Interviewer: The target is a plasmid stabilization protein, with this sequence: MTDQPWAVRLSPQAAKMLTELPEHAKETVRDVLDIAVRSPWGWPQWNTGDPEGEDVRAASVGQLSVIYVINRFTRNLSVLDVIWIG

The starting design is a minibinder of 78 residues: NNPIVRLFEETVTVVGNGVRWRVVIIIERQGDILILTVFAESNRGNKASLYDEIPANDEAEEIIERRVRLFKRYVASR

Here is the predicted structure of the unmutated complex.
Amino acid sequence: MTDQPWAVRLSPQAAKMLTELPEHAKETVRDVLDIAVRSPWGWPQWNTGDPEGEDVRAASVGQLSVIYVINRFTRNLSVLDVIWIG
Amino acid sequence: NNPIVRLFEETVTVVGNGVRWRVVIIIERQGDILILTVFAESNRGNKASLYDEIPANDEAEEIIERRVRLFKRYVASR
């Protein structure tokens, strides 16, 4: 049975930036987003005090953080930021 | 052929945590899809962006407005 019912949305600028990351960082991004599309609310909230805090998540692994917003109506995850400290 | 037509473009400044962000908001239409592109760069070189394709229906305006407000809050807190 399924499958990944959620889709990830990346801006062309963000997608280009991701291609310029080291390979292991790209793999980490892929891994965290794969988890996110299977369990959108599984990563911690970006800011529990925000009016939309439940739907904005921060997926952090090591030196990587991916911030995304959950769009319930369109069933997609829109990536706001990718932070790599490495 | 589904040409992309630019409907709206706005540039605003968002300040937070001592950082100034230039935020560009672009709304385009391609067929029955609205394309929301938001990108921002801070005066320190940090970048953030948002991309979404939204069905051009009665809910689209509210969705876009909410996403833009959220994006501004995010960069202001970054």

Where do they meet?

Designer: All the structures and binding outcomes here are computational estimates, and none has been measured. The binder's fourth strand lies against the target, with a backbone hydrogen bond from binder S49 to target L80. The binder's helix crosses a hydrophobic patch that includes target W46, I67, V69 and L80, while binder arginines pair with the target's acidic D50, E52 and D81.

Interviewer: Each trial is compared with the reference, the best design so far. What does the binder mutation S49->M do?

Designer: Predicted binding is greatly reduced. Methionine keeps the backbone bond to target L80 and rests against target Q13 and A14, but serine's hydrogen bond to target S11 disappears. The added nonpolar contact seems a poor exchange for a small hydroxyl with a partner.

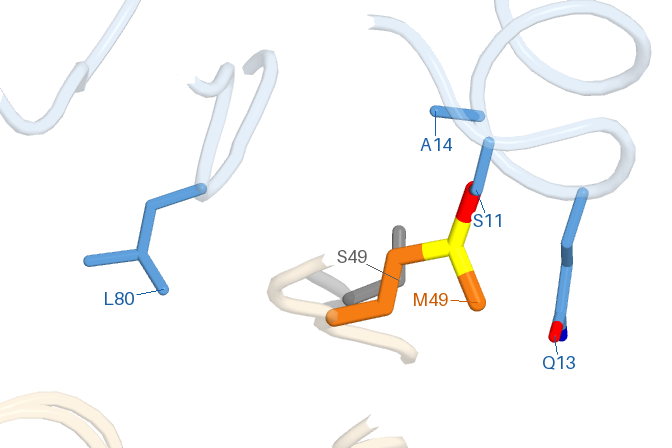
Binder S49->M, with the old side chain in gray, the new one in orange and target S11, Q13, A14 and L80 in blue. Each close-up shows one of several predicted models, with close polar atoms joined by dashes; the text follows the consensus of the predictions, so the two can differ.

Interviewer: And S49->E, at the same position?

Designer: It is inferior by the score. Glutamate hydrogen bonds to target S11, keeps the backbone bond and reaches target Q13. Taken with methionine, this suggests that bonding to S11 helps, but that a long side chain fits less well than serine.

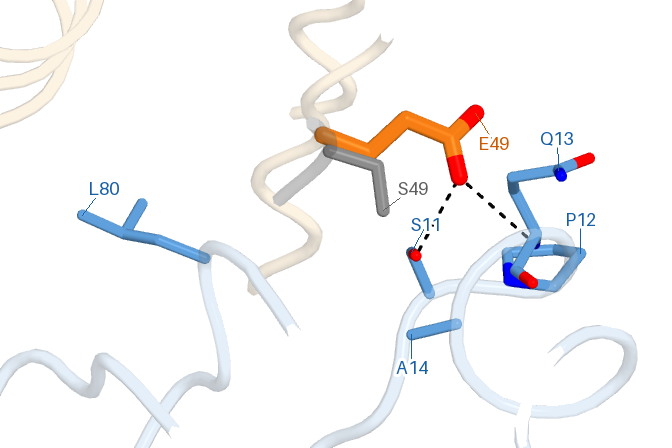
Binder S49->E beside target S11, Q13 and L80.

Interviewer: What about K47->H, earlier on that strand?

Designer: Predicted binding is weaker. Both lysine and histidine only graze target Q13 and D81, so the local contacts don't explain it. Elsewhere, binder D52 loses its hydrogen bond to target N76, which may contribute.

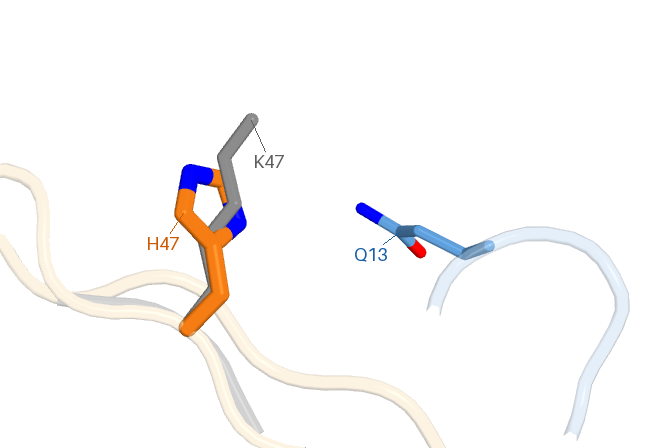
Binder K47->H near target Q13.

Interviewer: Moving to the binder's helix, how does Y74->I fare?

Designer: It is far inferior by the score. Tyrosine lies against target W46, I67, L80 and D81 and hydrogen bonds to D81. With isoleucine, the binder cannot be placed reliably, so there are no new contacts to describe. A shorter, branched side chain presumably replaces neither the broad ring nor its hydroxyl.

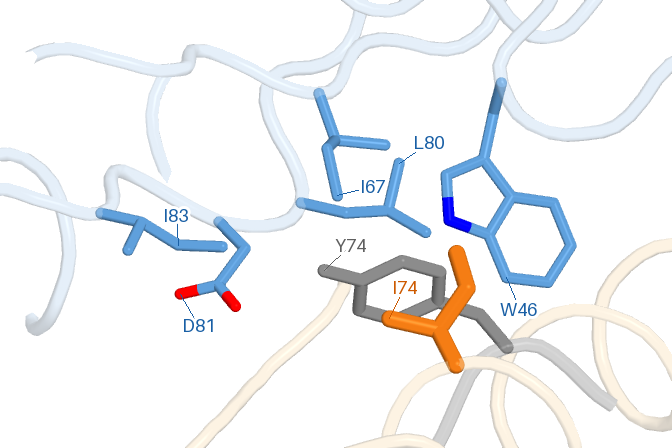
Binder Y74->I among target W46, I67, L80, D81 and I83.

Interviewer: What happens with N2->L, in a loop at the binder's beginning?

Designer: Predicted binding is improved, and this becomes the reference. Neither residue makes lasting contact with the target, so any effect is probably indirect. Binder K47 and S49 now touch target Q13, and the backbone of binder A48 hydrogen bonds to it, although binder Y51 loses contact with target L10.

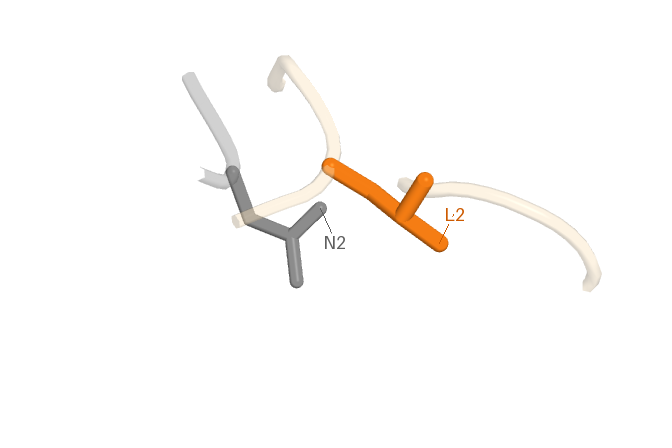
Binder N2->L, with no target residue close enough to draw.

Interviewer: With L2 carried forward, what does N43->D do?

Designer: Predicted binding is essentially unchanged. Neither the amide nor the acid engages the target from this loop. A salt bridge between binder E53 and target R9 drops out at no apparent cost.

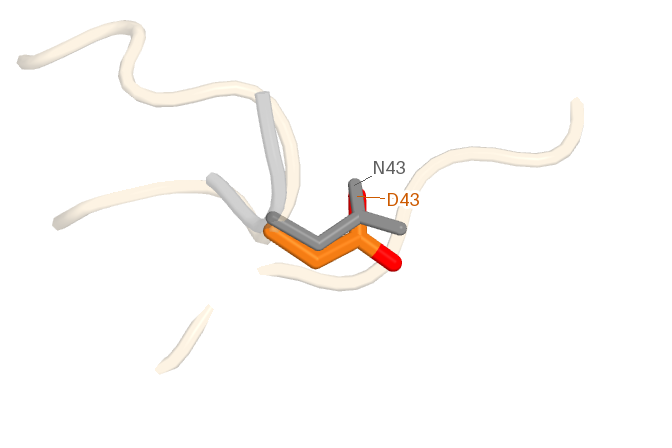
Binder N43->D, with no target residue in range.

Interviewer: How about reversing a charge in the helix with E59->R?

Designer: That design is superior by the score and takes over as the reference. Glutamate hardly reaches target F73, whereas arginine lies against it, and its long chain and flat, positive tip suit an aromatic ring. Binder R66 and R69 also gain salt bridges to target D55 and E52, respectively, so the benefit may be spread along the helix.

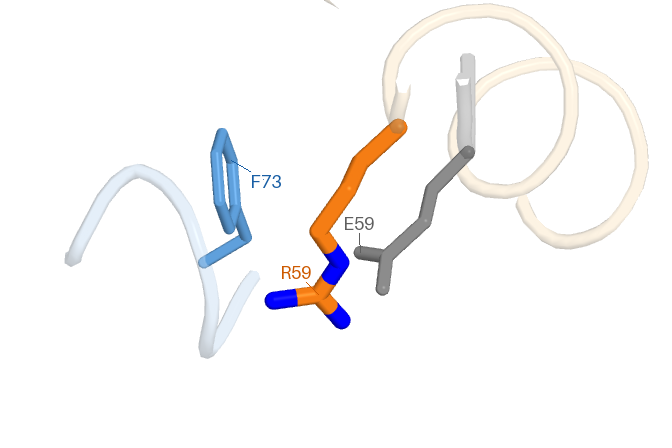
Binder E59->R beside target F73.

Interviewer: The reference now has L2 and R59. What comes of D52->N on the fourth strand?

Designer: Predicted binding is much weaker. Aspartate hydrogen bonds to target N71 and N76, while asparagine keeps only the bond to N71. The shapes are similar, so the likely requirement is the charged carboxylate, which accepts hydrogen bonds at either oxygen. The helix's salt bridges also rearrange.

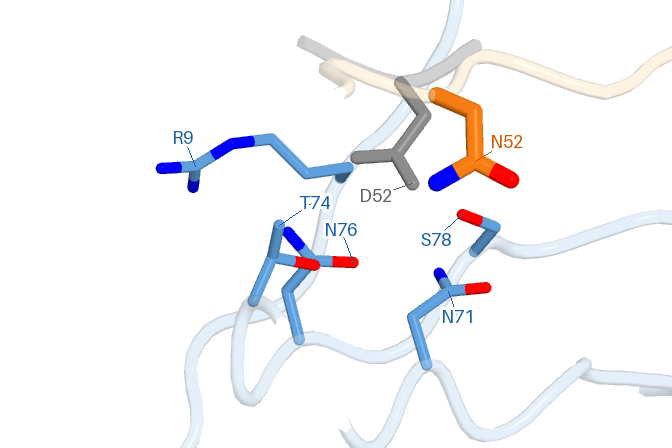
Binder D52->N with target N71, T74 and N76.

Interviewer: Back at binder position 47, what about K47->E?

Designer: It comes out level by the score. Lysine's contact with target Q13 becomes a hydrogen bond from glutamate. A neutral glutamine can accommodate either charge, which may explain the tolerance. K47 stays.

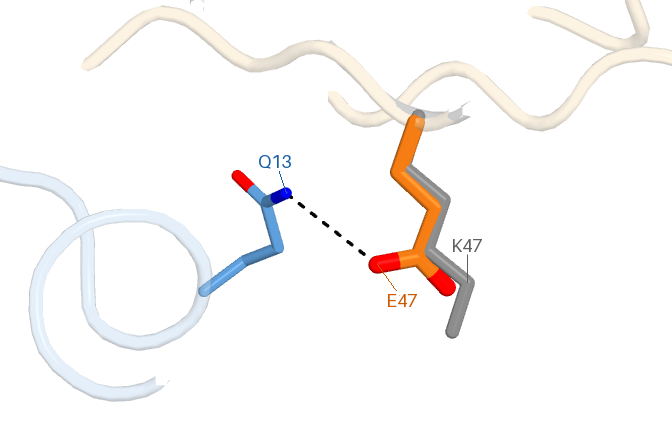
Binder K47->E next to target Q13.

Interviewer: And R78->K, at the binder's tail?

Designer: Predicted binding is sharply reduced. Lysine preserves the salt bridge to target D81 but loses arginine's contact with target I83, and binder R67 lets go of target N71. Positive charge alone appears insufficient here, and arginine's broader end probably matters too.

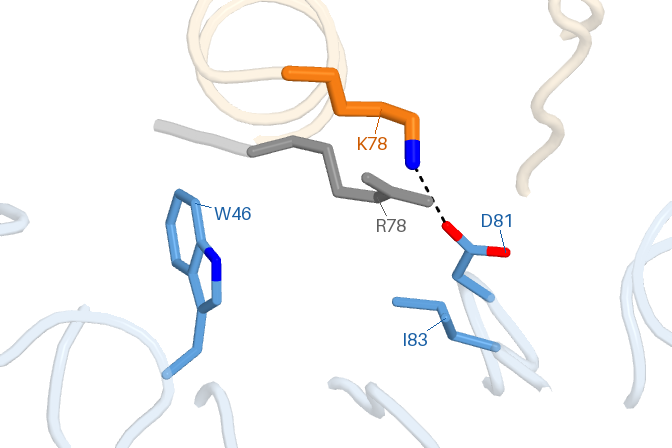
Binder R78->K near target W46, D81 and I83.

Interviewer: What does the helix mutation R73->H give?

Designer: There is no clear change in predicted binding. Arginine forms salt bridges with D50 and E52 in a target loop, while histidine sits against D50 and hydrogen bonds to it. That polar contact may be an adequate substitute, but the reference keeps R73.

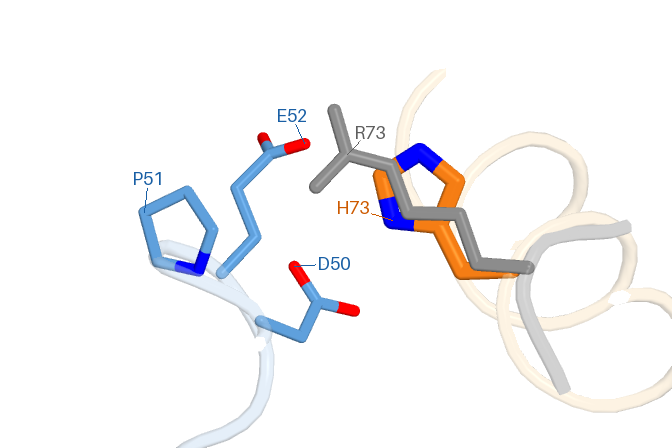
Binder R73->H facing target D50, P51 and E52.

Interviewer: And R67->Q, in the same helix?

Designer: Predicted binding is stronger, making this the new reference. Glutamine stays against target N71, though without arginine's hydrogen bond. Binder L70 shifts from target V56 to V69, and binder Y51 regains target L10. Removing a positive charge near target R72 may help, or the shorter side chain may let the helix settle differently.

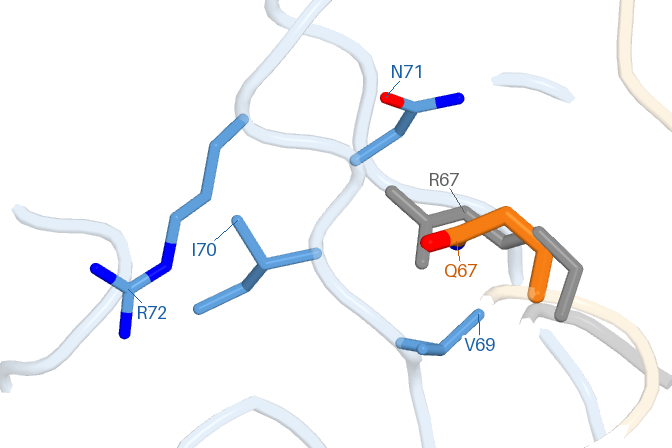
Binder R67->Q with target V69, N71 and R72.

Interviewer: Building on L2, R59 and Q67, what does Q67->L do?

Designer: Predicted binding holds steady, so Q67 remains. Leucine touches target V69 as well as N71. Since a nonpolar residue matches glutamine, the earlier gain probably owes more to removing arginine than to adding an amide.

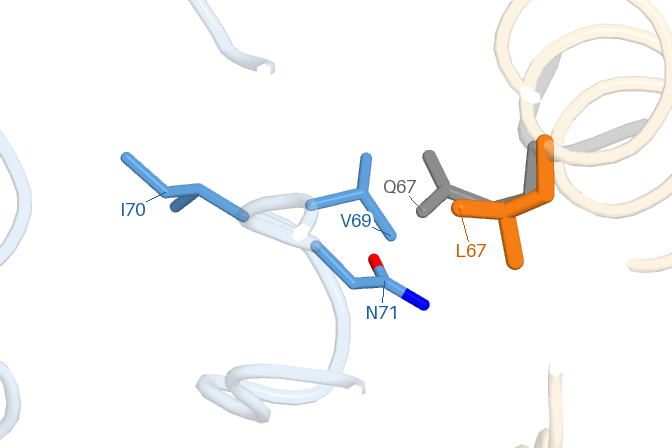
Binder Q67->L beside target V69, I70 and N71.

Interviewer: How does shortening an acid on the fourth strand, E53->D, turn out?

Designer: It is about equal to the reference by the score. Aspartate keeps the salt bridge to target R9 and adds a hydrogen bond to target N76. Either acid seems to serve, and the extra bond brings no evident advantage.

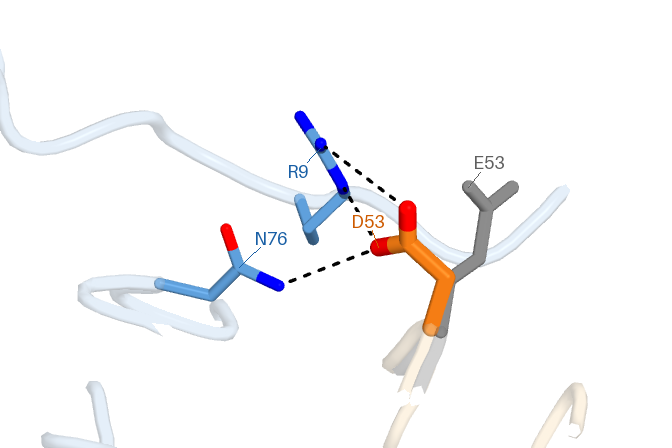
Binder E53->D near target R9 and N76.

Interviewer: What about R66->K in the helix?

Designer: Predicted binding is much the same. Both residues pair with target D55, and both sit close to the like charge of target R72. Lysine gives up the contact with target F73 without a clear penalty.

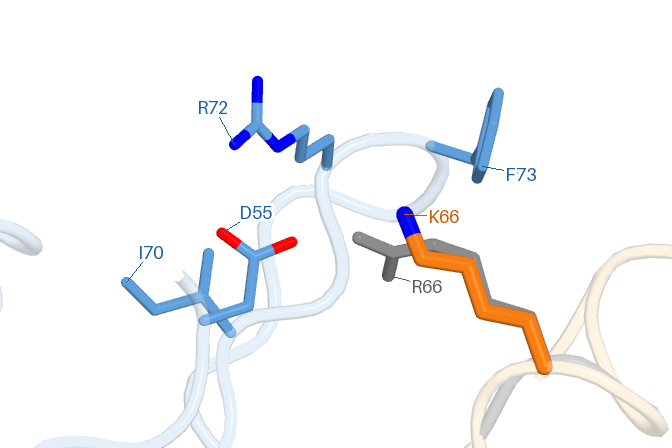
Binder R66->K among target D55, R72 and F73.

Interviewer: And an aromatic residue there, R66->W?

Designer: That also leaves predicted binding unchanged. Tryptophan merely brushes target D55, losing both the salt bridge and the repulsion from target R72. Those effects may cancel, or new contacts from binder D52 and I54 to target T74 may compensate. R66 is retained.

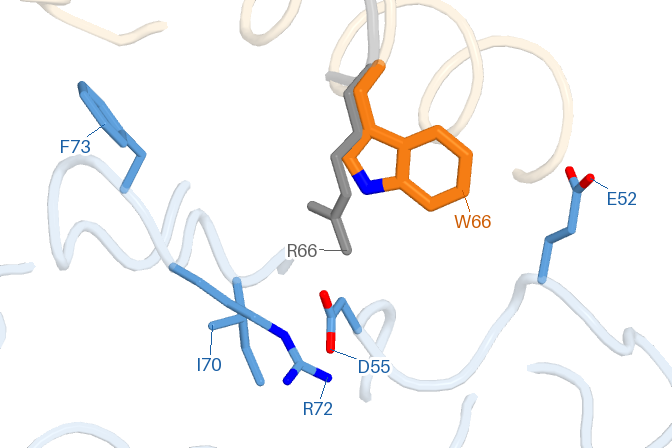
Binder R66->W with target E52, D55, R72 and F73.

Interviewer: On the binder's third strand, what follows from F39->E?

Designer: The score puts it on a par with the reference. Ring and acid alike only skim target Q13, which is probably why such a large chemical change matters so little at the interface.

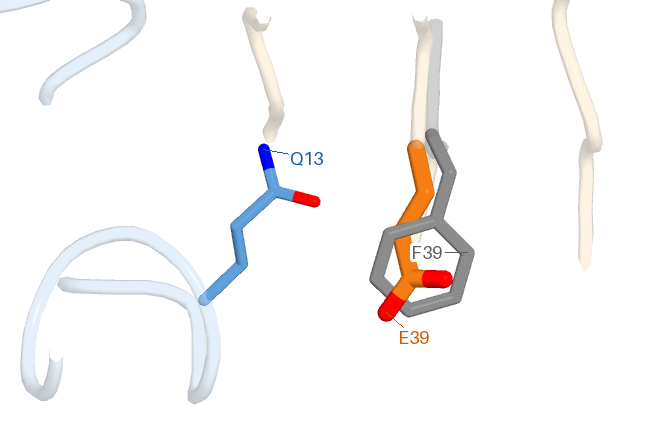
Binder F39->E near target Q13.

Interviewer: How does K47->T compare?

Designer: Predicted binding hardly moves. Threonine loses lysine's contact with target Q13 and only just reaches target D81, suggesting that the lysine contact is dispensable.

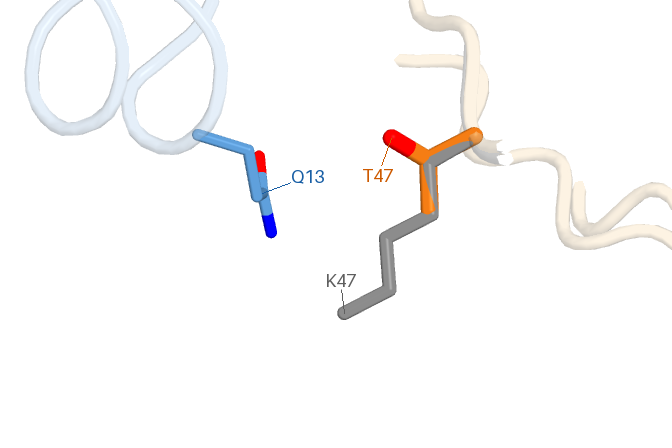
Binder K47->T alongside target Q13.

Interviewer: And Y51->F, on the fourth strand?

Designer: It is neither superior nor inferior by the score. Phenylalanine covers target R9, L10 and S11 as tyrosine does, and the backbone hydrogen bond to target S78 persists. The hydroxyl appears unnecessary.

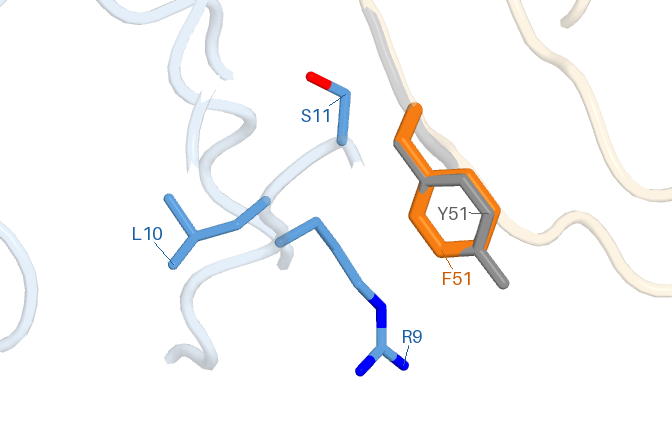
Binder Y51->F against target R9, L10 and S11.

Interviewer: Which design is best overall?

Designer: The one carrying N2->L, E59->R and R67->Q. Its predicted binding is far stronger than the starting design's, and its interface is modelled with confidence.

Its sequence is: NLPIVRLFEETVTVVGNGVRWRVVIIIERQGDILILTVFAESNRGNKASLYDEIPANDRAEEIIERQVRLFKRYVASR

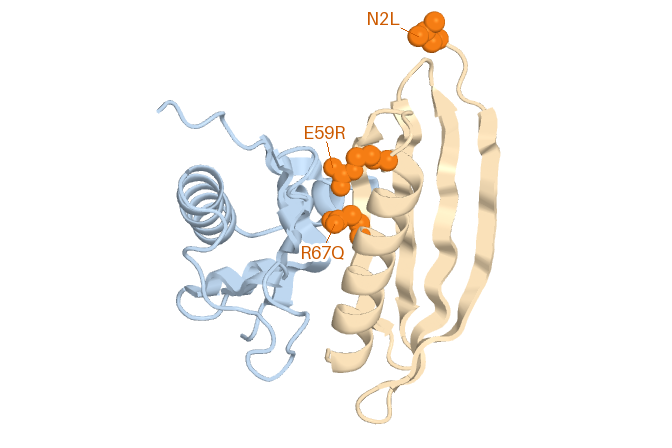
The final complex, with the target in pale blue, the binder in pale orange and the side chains that differ from the start as orange spheres.

Interviewer: So what does this target want from a binder?

Designer: The predictions favor a strand whose backbone hydrogen bonds to target S78 and L80, with a small serine at binder position 49 facing target S11 and an aspartate at 52 linking target N71 and N76. Either tyrosine or phenylalanine serves at binder position 51, and either acid at 53 opposite target R9.

Along the binder's helix and tail, they favor Y74 on the hydrophobic patch, bonded to target D81, and R78 reaching both target D81 and I83. They also prefer arginine at binder position 59 against target F73, and neutral glutamine or leucine at 67 beside target N71. Away from the interface, binder L2 is favored for reasons that remain unclear.

Binder positions 39, 43, 66 and 73 tolerate the replacements tried, and 47 accepts glutamate or threonine, though histidine is disfavored. The main things to avoid, by these predictions, are long side chains at 49, isoleucine in place of the ring at 74, and the seemingly conservative swaps to asparagine at 52 and lysine at 78.